Designing a minibinder against an HxlR-type helix-turn-helix protein

A tryptophan on one of the target's strands stood out in a site otherwise rich in charged side chains and spread over helices, strands and loops. The target was a bacterial HTH hxlR-type domain-containing protein, and the binder was a helical minibinder of 63 residues. None of these designs was made or assayed; their structures and binding outcomes alike were computed.

Target sequence: MKKTKDNLRSHCPVNYGLEAFGDRWALLILRDIVFRGKHSYGEFLRSEEGFSTNILASRLDHLVETGILRREEHETDGRKESYWLTEKGLDLIPVLFEMILWSAKYDSQSEAKRIMRLVELIRDDNRSISQKVMEQVKRGEAIVAEYLS

Starting binder sequence: SITLILAAVEIEANGLPLTIENVEEEIAFLQEETKDDPESRLGRSNARRIAVLERALAELKAQ

A model of the two together, with the target as the first chain:
Amino acid sequence: MKKTKDNLRSHCPVNYGLEAFGDRWALLILRDIVFRGKHSYGEFLRSEEGFSTNILASRLDHLVETGILRREEHETDGRKESYWLTEKGLDLIPVLFEMILWSAKYDSQSEAKRIMRLVELIRDDNRSISQKVMEQVKRGEAIVAEYLS
Amino acid sequence: SITLILAAVEIEANGLPLTIENVEEEIAFLQEETKDDPESRLGRSNARRIAVLERALAELKAQ
Repeated sequence: MKKTKDNLRSHCPVNYGLEAFGDRWALLILRDIVFRGKHSYGEFLRSEEGFSTNILASRLDHLVETGILRREEHETDGRKESYWLTEKGLDLIPVLFEMILWSAKYDSQSEAKRIMRLVELIRDDNRSISQKVMEQVKRGEAIVAEYLS
Repeated sequence: SITLILAAVEIEANGLPLTIENVEEEIAFLQEETKDDPESRLGRSNARRIAVLERALAELKAQ
């Protein structure tokens, strides 16, 4: 059985990222895990953007198939399945951080104001702060509390 | 307070305003989600979130 990596339209590195996580719903799942501490299907379903069940299931399956997330099954309730970043997924944290800088620069109404200490740390040394945050996320910690301003 | 701000971020992530009722419902959801396996990875994560929400609830009720 072939893995999903054999289904790429091309191996252009931008296309690899696009097909792995470049979807609006996939990015929101990653945001929810990293910044909001959500890990369960039921929690993602409740997000303010309003996932449909079909879209959410499809994107979670895709993120697991591409190795970005690992699914931990619950023995009695499928809504209690949980999703955690793999090492491959954790390596996306510095990418998300650069997206935050870009968005904060161009969106005058940006919610980045709530985490300006994190924004300043990213701007100073993304590698350093993203490595610290990756360890926090590995431990299952939501990062918002430490970086609110 | 920082606790109320943290709770607001969590509740508003669900599209809901920060109210006593919405905080109570979120605590109940998280407790039910991991009641049978509190020491699991998800259970420990939920416990940390519940602690923040319980402190926020106490602050809201004191107002």

Each step applied substitutions to the working design, the best binder up to that point, and compared the variant with it.

Step 1. Of the starting design and its S45Y variant, the better predicted binder was the variant. Ser45, in binder helix 3, had only grazed target Gly37, His39, Trp84 and Gly140. The tyrosine packed against them all and hydrogen-bonded to the Gly37 backbone, suggesting that it filled a space too large for serine. The variant became the working design.

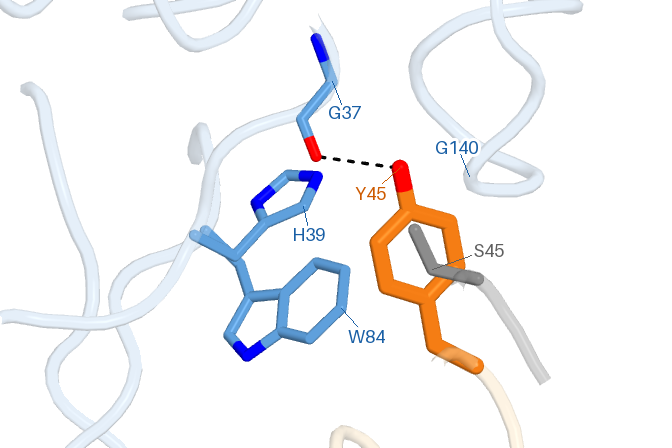
S45Y beside target Gly37, His39, Trp84 and Gly140, with the old side chain gray, the new one orange and target residues blue. Here and below, any dashes link polar atoms that lie close in one sampled model; the text counts only contacts that most of the models share.

Step 2. As a variant of the working design, Y45S/R49Y was predicted to bind far more weakly, and no reliable complex emerged. It gave up the Tyr45 contacts and the salt bridge from binder Arg49, also in helix 3, to target Glu43. The starting design had docked with Ser45, so tyrosine at 49 probably contributed to the collapse.

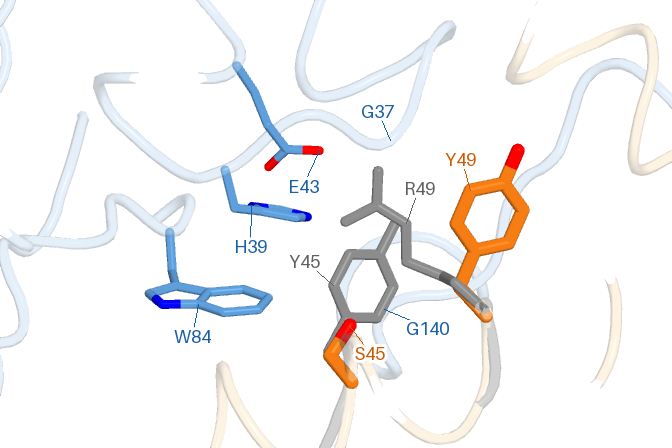
Y45S/R49Y laid onto the earlier design's pose, with target Gly37, His39, Glu43, Trp84 and Gly140.

Step 3. The A13G/L42F form performed worse than the working design in the predictions. In binder helix 1, Gly13 made backbone hydrogen bonds to target Arg36 and Lys38 but lost alanine's packing against Arg36. In helix 3, Phe42 kept leucine's contacts with target Ser40, Ser82 and Trp84 and added His39, while binder Arg41 stopped packing against target Glu72. Either substitution could have been responsible.

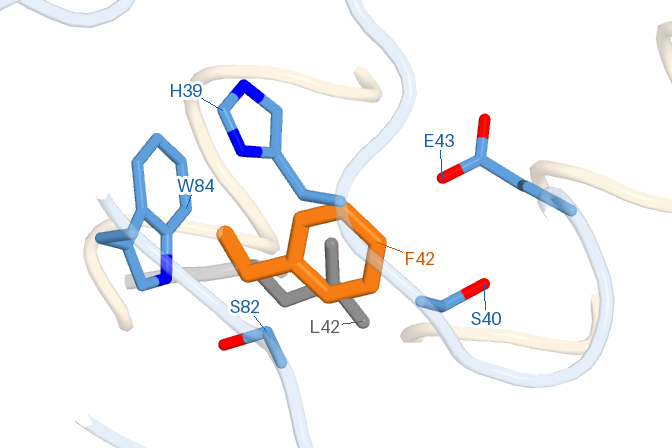
L42F with target His39, Ser40, Glu43, Ser82 and Trp84.

Step 4. The R41P/Y45F variant was computed to be much the weaker binder and could not be placed with confidence. Binder Arg41 had lain against target Trp84 and formed a salt bridge with Glu72. Proline removed that charge and may have distorted helix 3, while phenylalanine lacked the hydroxyl of Tyr45. Their effects could not be separated.

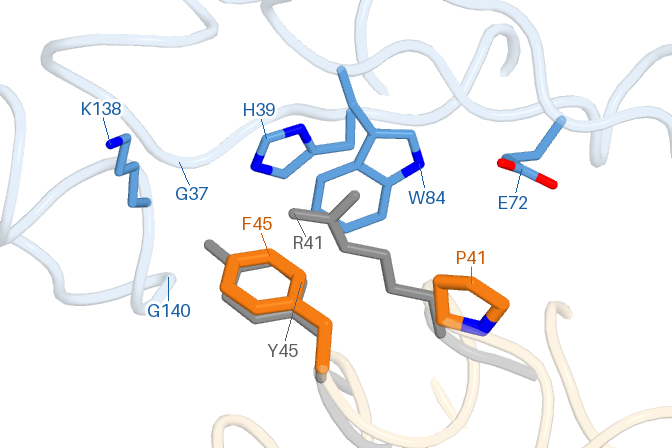
R41P/Y45F with target Gly37, His39, Glu72, Trp84, Lys138 and Gly140.

Step 5. Introducing F29L/Y45V brought a decline in predicted binding. Phe29, in binder helix 2, had covered target Gly42, Glu43 and Arg46, whereas leucine reached only Arg46. Val45 still met target Trp84 and Gly140 but lost Gly37 and His39. Both smaller side chains apparently left uncovered some of the surface that the rings had buried.

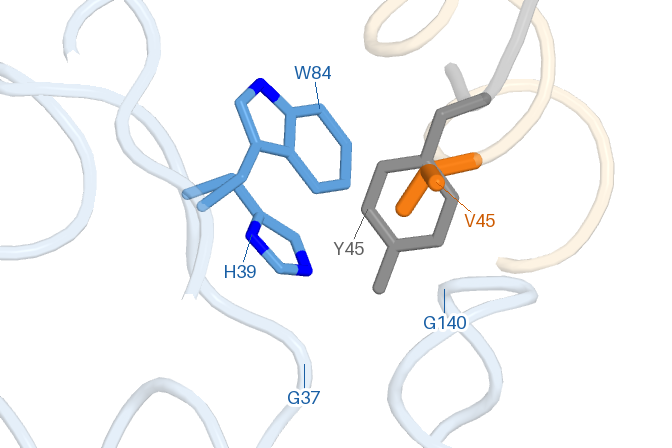
Y45V with target Gly37, His39, Trp84 and Gly140.

Step 6. Between the working design and A13R/R49H, the predictions favored the working design by a wide margin, giving the variant no dependable pose. Arginine at binder position 13 would bring bulk and positive charge toward target Arg36 and Lys38. Histidine at 49, shorter and mostly neutral, would be a poor partner for target Glu43. Both were plausible liabilities.

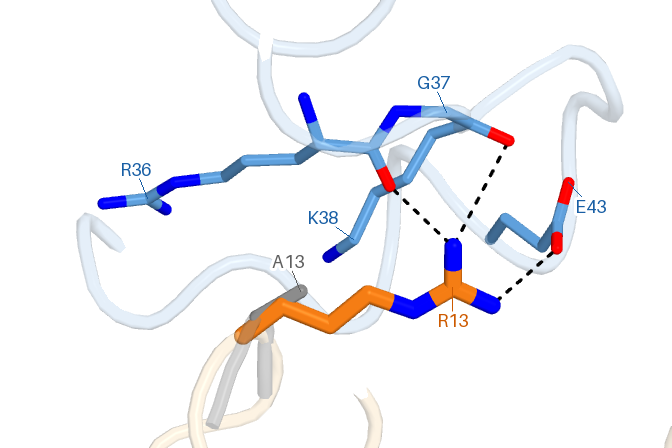
A13R with target Arg36, Gly37, Lys38 and Glu43.

Step 7. A13P/E26R was modelled as a weaker binder than the working design. Binder Pro13 still touched target Arg36 but lost the backbone hydrogen bond to Lys38. In helix 2, Glu26 had paired with target Arg46; arginine paired with target Glu43 instead and sat near the like charge of Arg46. The salt bridge from binder Glu12 to target Arg114 also disappeared, so the cost may have had several sources.

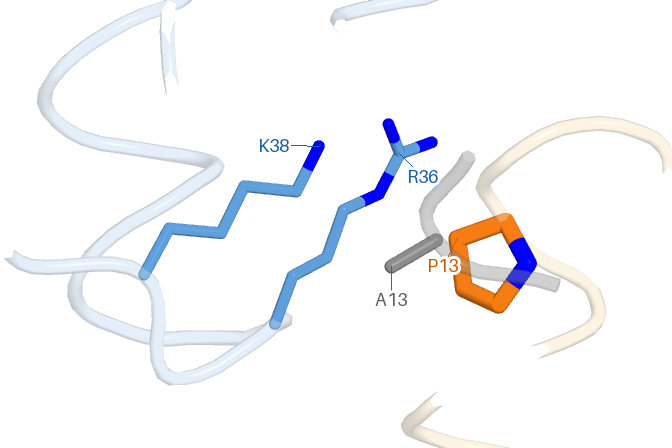
A13P with target Arg36 and Lys38.

Step 8. The L6Q/D37N form was predicted to outperform the working design. Gln6, in binder helix 1, rested against target Ala145 as leucine had. In a binder loop, Asn37 touched target His74 more lightly than aspartate had, but no longer held a negative charge near target Glu75. Relief of that repulsion may have helped, as may a new backbone hydrogen bond between binder Glu32 and target Lys80. Both substitutions were carried forward.

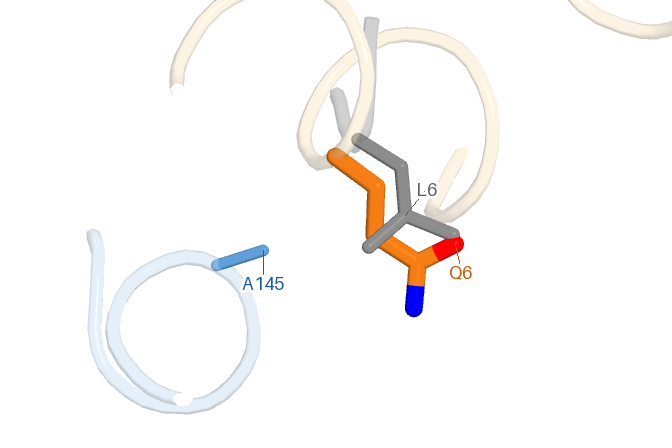
L6Q with target Ala145.

Step 9. Built from the new working design, L42W was by far the weaker predicted binder. Binder Leu42 had nestled against target Ser82 and Trp84. Tryptophan kept Ser82 and spread onto His39, Ser40 and Glu43, but lost Trp84. Binder Arg41 no longer packed against target Glu72, and the bond to target Lys80 vanished. The large ring probably disturbed the surrounding fit.

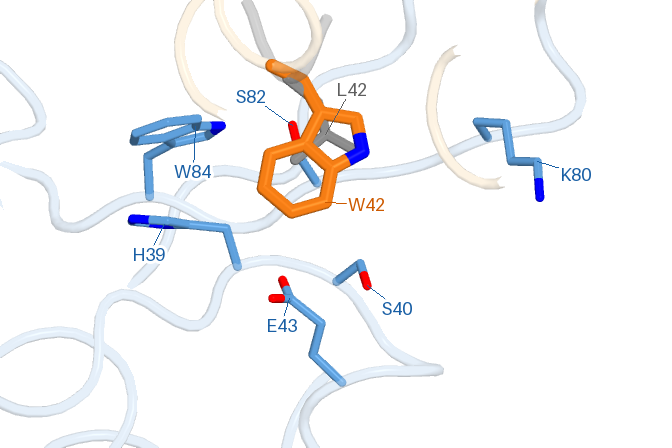
L42W with target His39, Ser40, Glu43, Lys80, Ser82 and Trp84.

Step 10. With E10Y/T34G came an improvement in predicted binding. Neither original residue had made steady contact with the target. Tyr10, in binder helix 1, just brushed target Arg36 and Ala142, and Gly34, in helix 2, made no lasting contact. Nearby, binder Asp36 gained a hydrogen bond and packing with target His74 and a salt bridge with Lys80. Glycine may have let that loop settle, though neither substitution was tried alone. Both were kept.

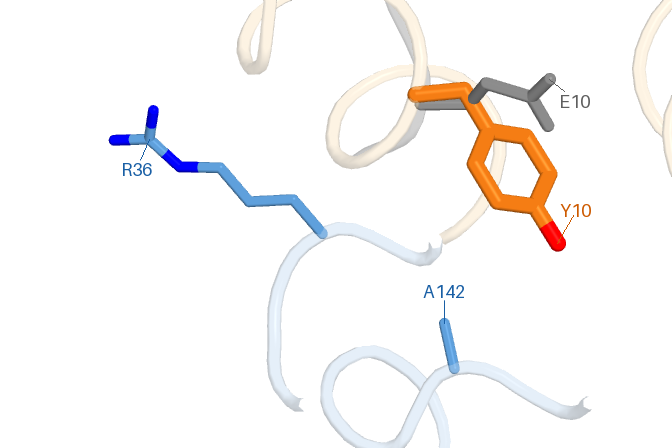
E10Y with target Arg36 and Ala142.

Step 11. Of the working design and Q6M/F29M, the better computed binder was the working design. Binder Met6 scarcely reached target Ala145, against which glutamine had packed. Met29 kept target Arg46 but lost Glu43, much as leucine had in step 5. This was consistent with a preference for a broad ring at 29, although position 6 may have shared the cost.

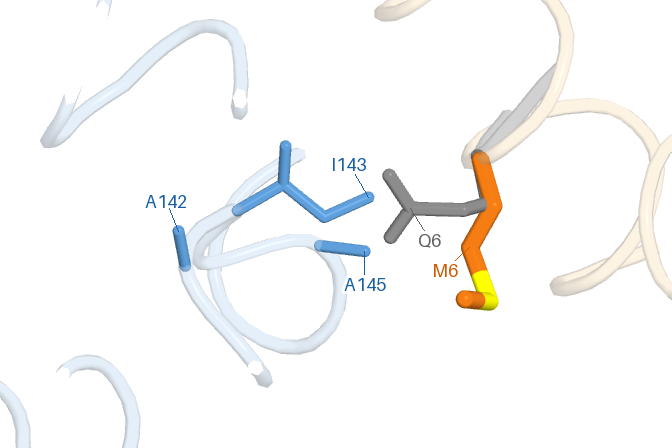
Q6M with target Ala142, Ile143 and Ala145.

Step 12. As a variant of the working design, I5A/N14S was expected to bind more weakly. In binder helix 1, Ile5 had lain against target Ala145 and Leu148, while alanine merely skimmed Ala145. Binder Asn14 had hydrogen-bonded to target Lys38 and leaned on Arg46. Serine, apparently too short, kept only glancing contacts there.

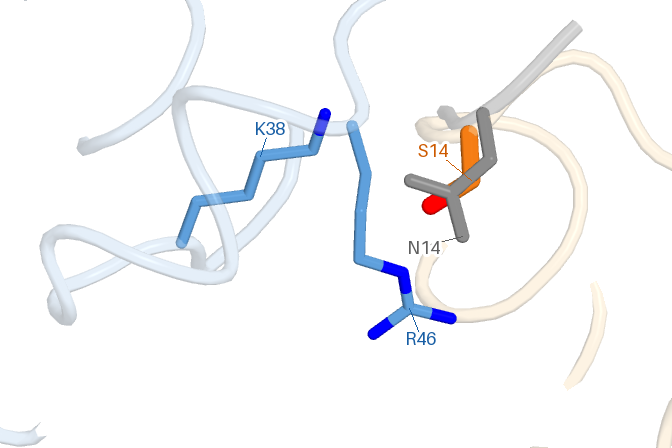
N14S with target Lys38 and Arg46.

Step 13. The I5G/R49K form performed better than the working design in the predictions. Binder Lys49 preserved arginine's salt bridge to target Glu43 and its hydrogen bond to the Gly37 backbone, while Gly5 gave up nearly all of isoleucine's packing. Elsewhere, binder Gln6 reached target Ala142, Phe29 met target Gly42, and Ala13 bonded backbone to backbone with target Glu48. Some contacts were lost, including the hydrogen bond from Tyr45. The substituted residues' own contacts did not explain the gain, which may have reflected a small shift in seating. The pair was retained.

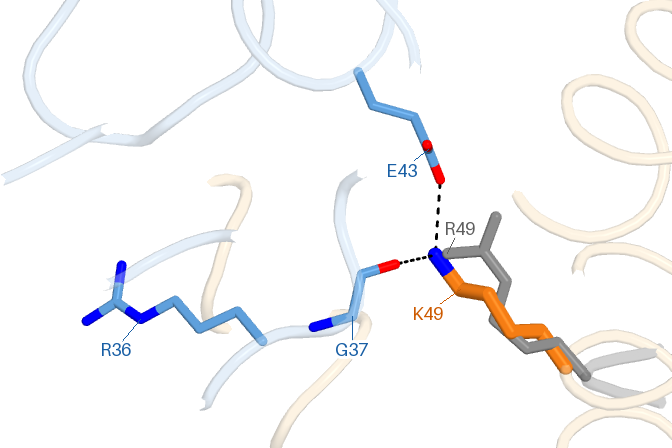
R49K with target Arg36, Gly37 and Glu43.

Step 14. The A13V/G15Q variant was modelled as much the weaker binder. In the loop after binder helix 1, Gln15 packed against and hydrogen-bonded to target Glu48, which glycine had hardly touched. Binder Val13 stayed against target Arg36, but the backbone bond to Glu48 was lost. A branched residue at 13, or the loss of a flexible glycine, may have strained this turn.

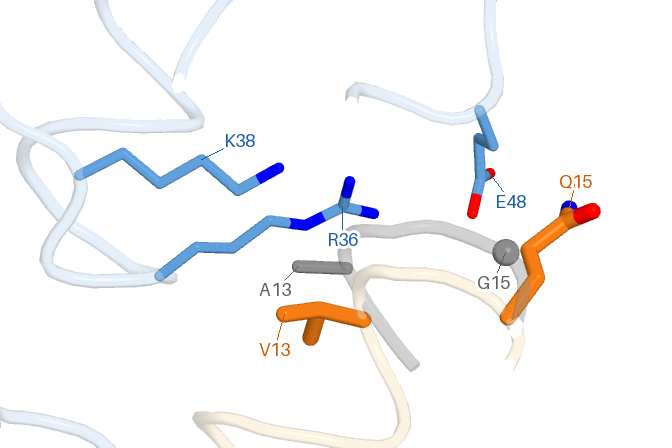
A13V/G15Q with target Arg36, Lys38 and Glu48.

Step 15. Introducing E33S/L42W produced a steep decline in predicted binding. Ser33, in binder helix 2, removed a like charge near target Glu43 but also lost glutamate's hydrogen bond to target Ser40. Binder Trp42 touched more of the target than leucine had, this time including Trp84, yet binder Arg41 again lost its packing with target Glu72. Given step 9, tryptophan was the likelier cause.

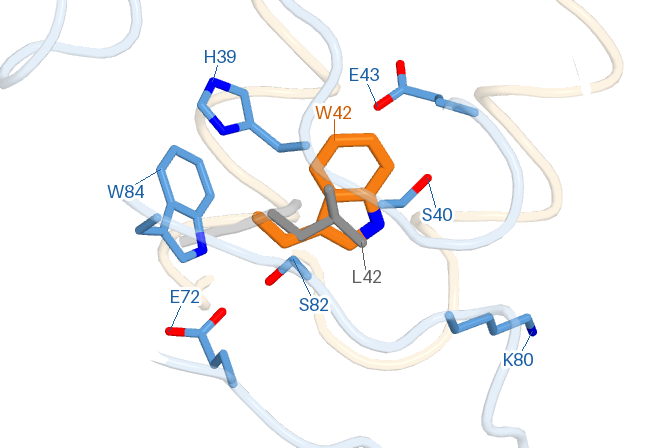
L42W with target His39, Ser40, Glu43, Glu72, Lys80, Ser82 and Trp84.

Step 16. Between the working design and G5I/A13H, the predictions preferred the working design. Binder Ile5 regained its packing against target Ala145 and Leu148. His13 kept alanine's contacts with target Arg36 and Glu48 and added a hydrogen bond to Arg36. These added contacts offered no explanation for the decline.

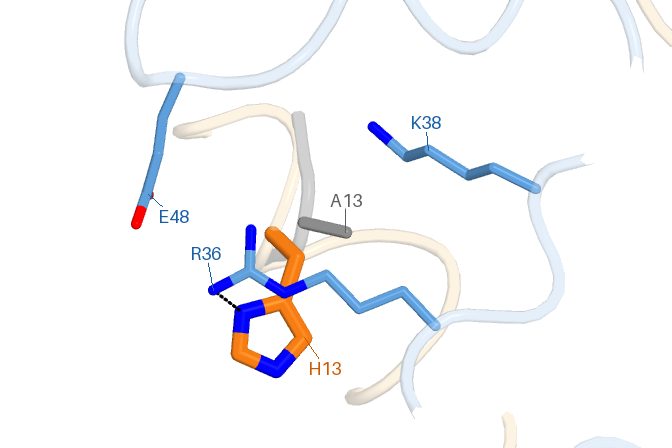
A13H with target Arg36, Lys38 and Glu48.

Step 17. N14E was computed to be a far weaker binder than the working design. Glutamate replaced the hydrogen bond from binder Asn14 to target Lys38 with salt bridges to Lys38 and Arg46. However, binder Ala13 lost its backbone bond to target Glu48, and Gln6 and Phe29 lost contact with target Ala142 and Gly42, respectively. The new charge pairs may have come at the expense of overall fit.

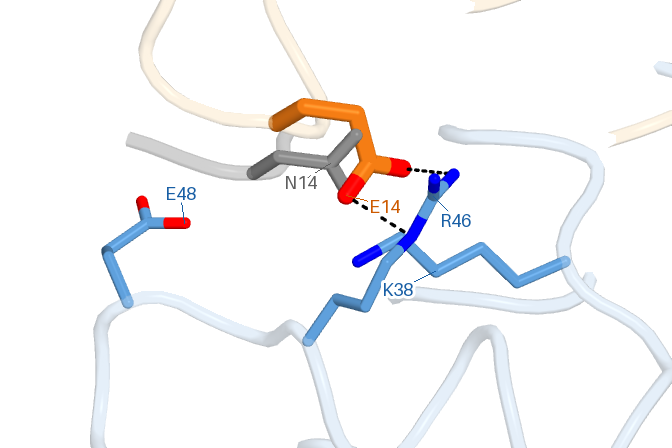
N14E with target Lys38, Arg46 and Glu48.

Step 18. The R48V form performed on a par with the working design in the predictions. Arg48, in binder helix 3, had hydrogen-bonded to the backbone of target Gly140, which valine only grazed. That bond apparently contributed little. With no gain, arginine stayed.

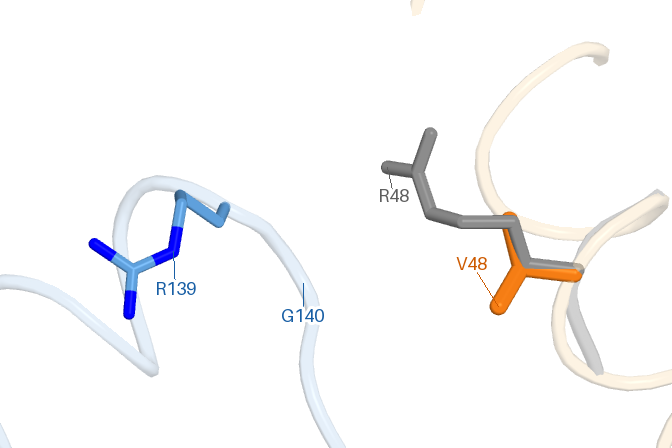
R48V with target Arg139 and Gly140.

Step 19. Built from the working design, R41M was the weaker predicted binder. Methionine kept arginine's packing against target Glu72 and Trp84, added a backbone hydrogen bond to Glu72 and removed a like charge near target Arg70. Those local changes did not account for the result. Farther away, binder Gln6, Val9 and Phe29 each lost packing, suggesting a less favorable seating.

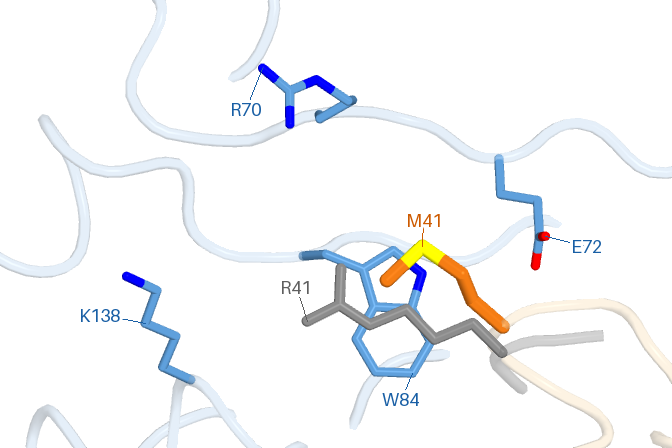
R41M with target Arg70, Glu72, Trp84 and Lys138.

The best design overall came from step 13 and carried I5G/L6Q/E10Y/T34G/D37N/S45Y/R49K. It was predicted to bind far better than the starting design, with a confidently modelled interface.

Final binder sequence: SITLGQAAVYIEANGLPLTIENVEEEIAFLQEEGKDNPESRLGRYNARKIAVLERALAELKAQ

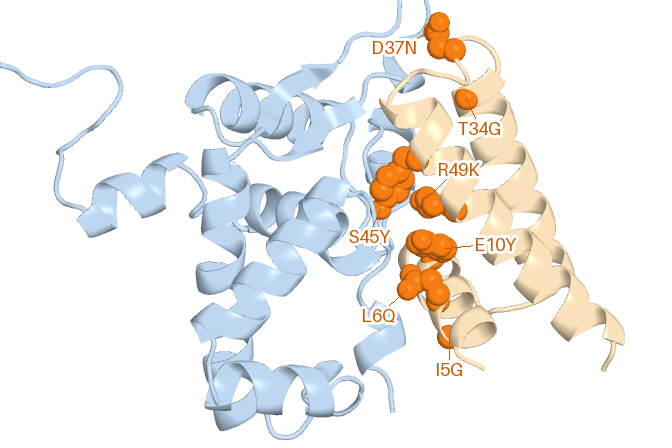
The whole final complex, with the target pale blue, the binder pale orange and side chains that differ from the start shown as orange spheres.

For this target, the predictions favored a helix 3 with tyrosine at 45, lying against target Gly37, His39, Trp84 and Gly140. Beside it they favored arginine at 41 over target Glu72 and Trp84, a moderately sized leucine at 42, and a long positive side chain at 49 for target Glu43. Position 48 tolerated valine.

In helix 1, they favored a small alanine at 13 against target Arg36, neutral asparagine at 14 for target Lys38, and glutamine at 6 by target Ala142 and Ala145. In helix 2 and the following loop, the favored design laid Phe29 across target Gly42, Glu43 and Arg46, paired binder Glu26 and Asp36 with target Arg46 and Lys80, and kept position 37 uncharged. Most of these preferences came from paired substitutions and remained tentative.

The clearest things to avoid were tryptophan at 42 and glutamate at 14, followed by methionine at 41. Every variant that replaced Ala13 or Phe29, or put a ring at 49, also lost predicted affinity, though always alongside another change. Extra contacts at one position often failed to improve predicted binding, particularly when contacts elsewhere were lost.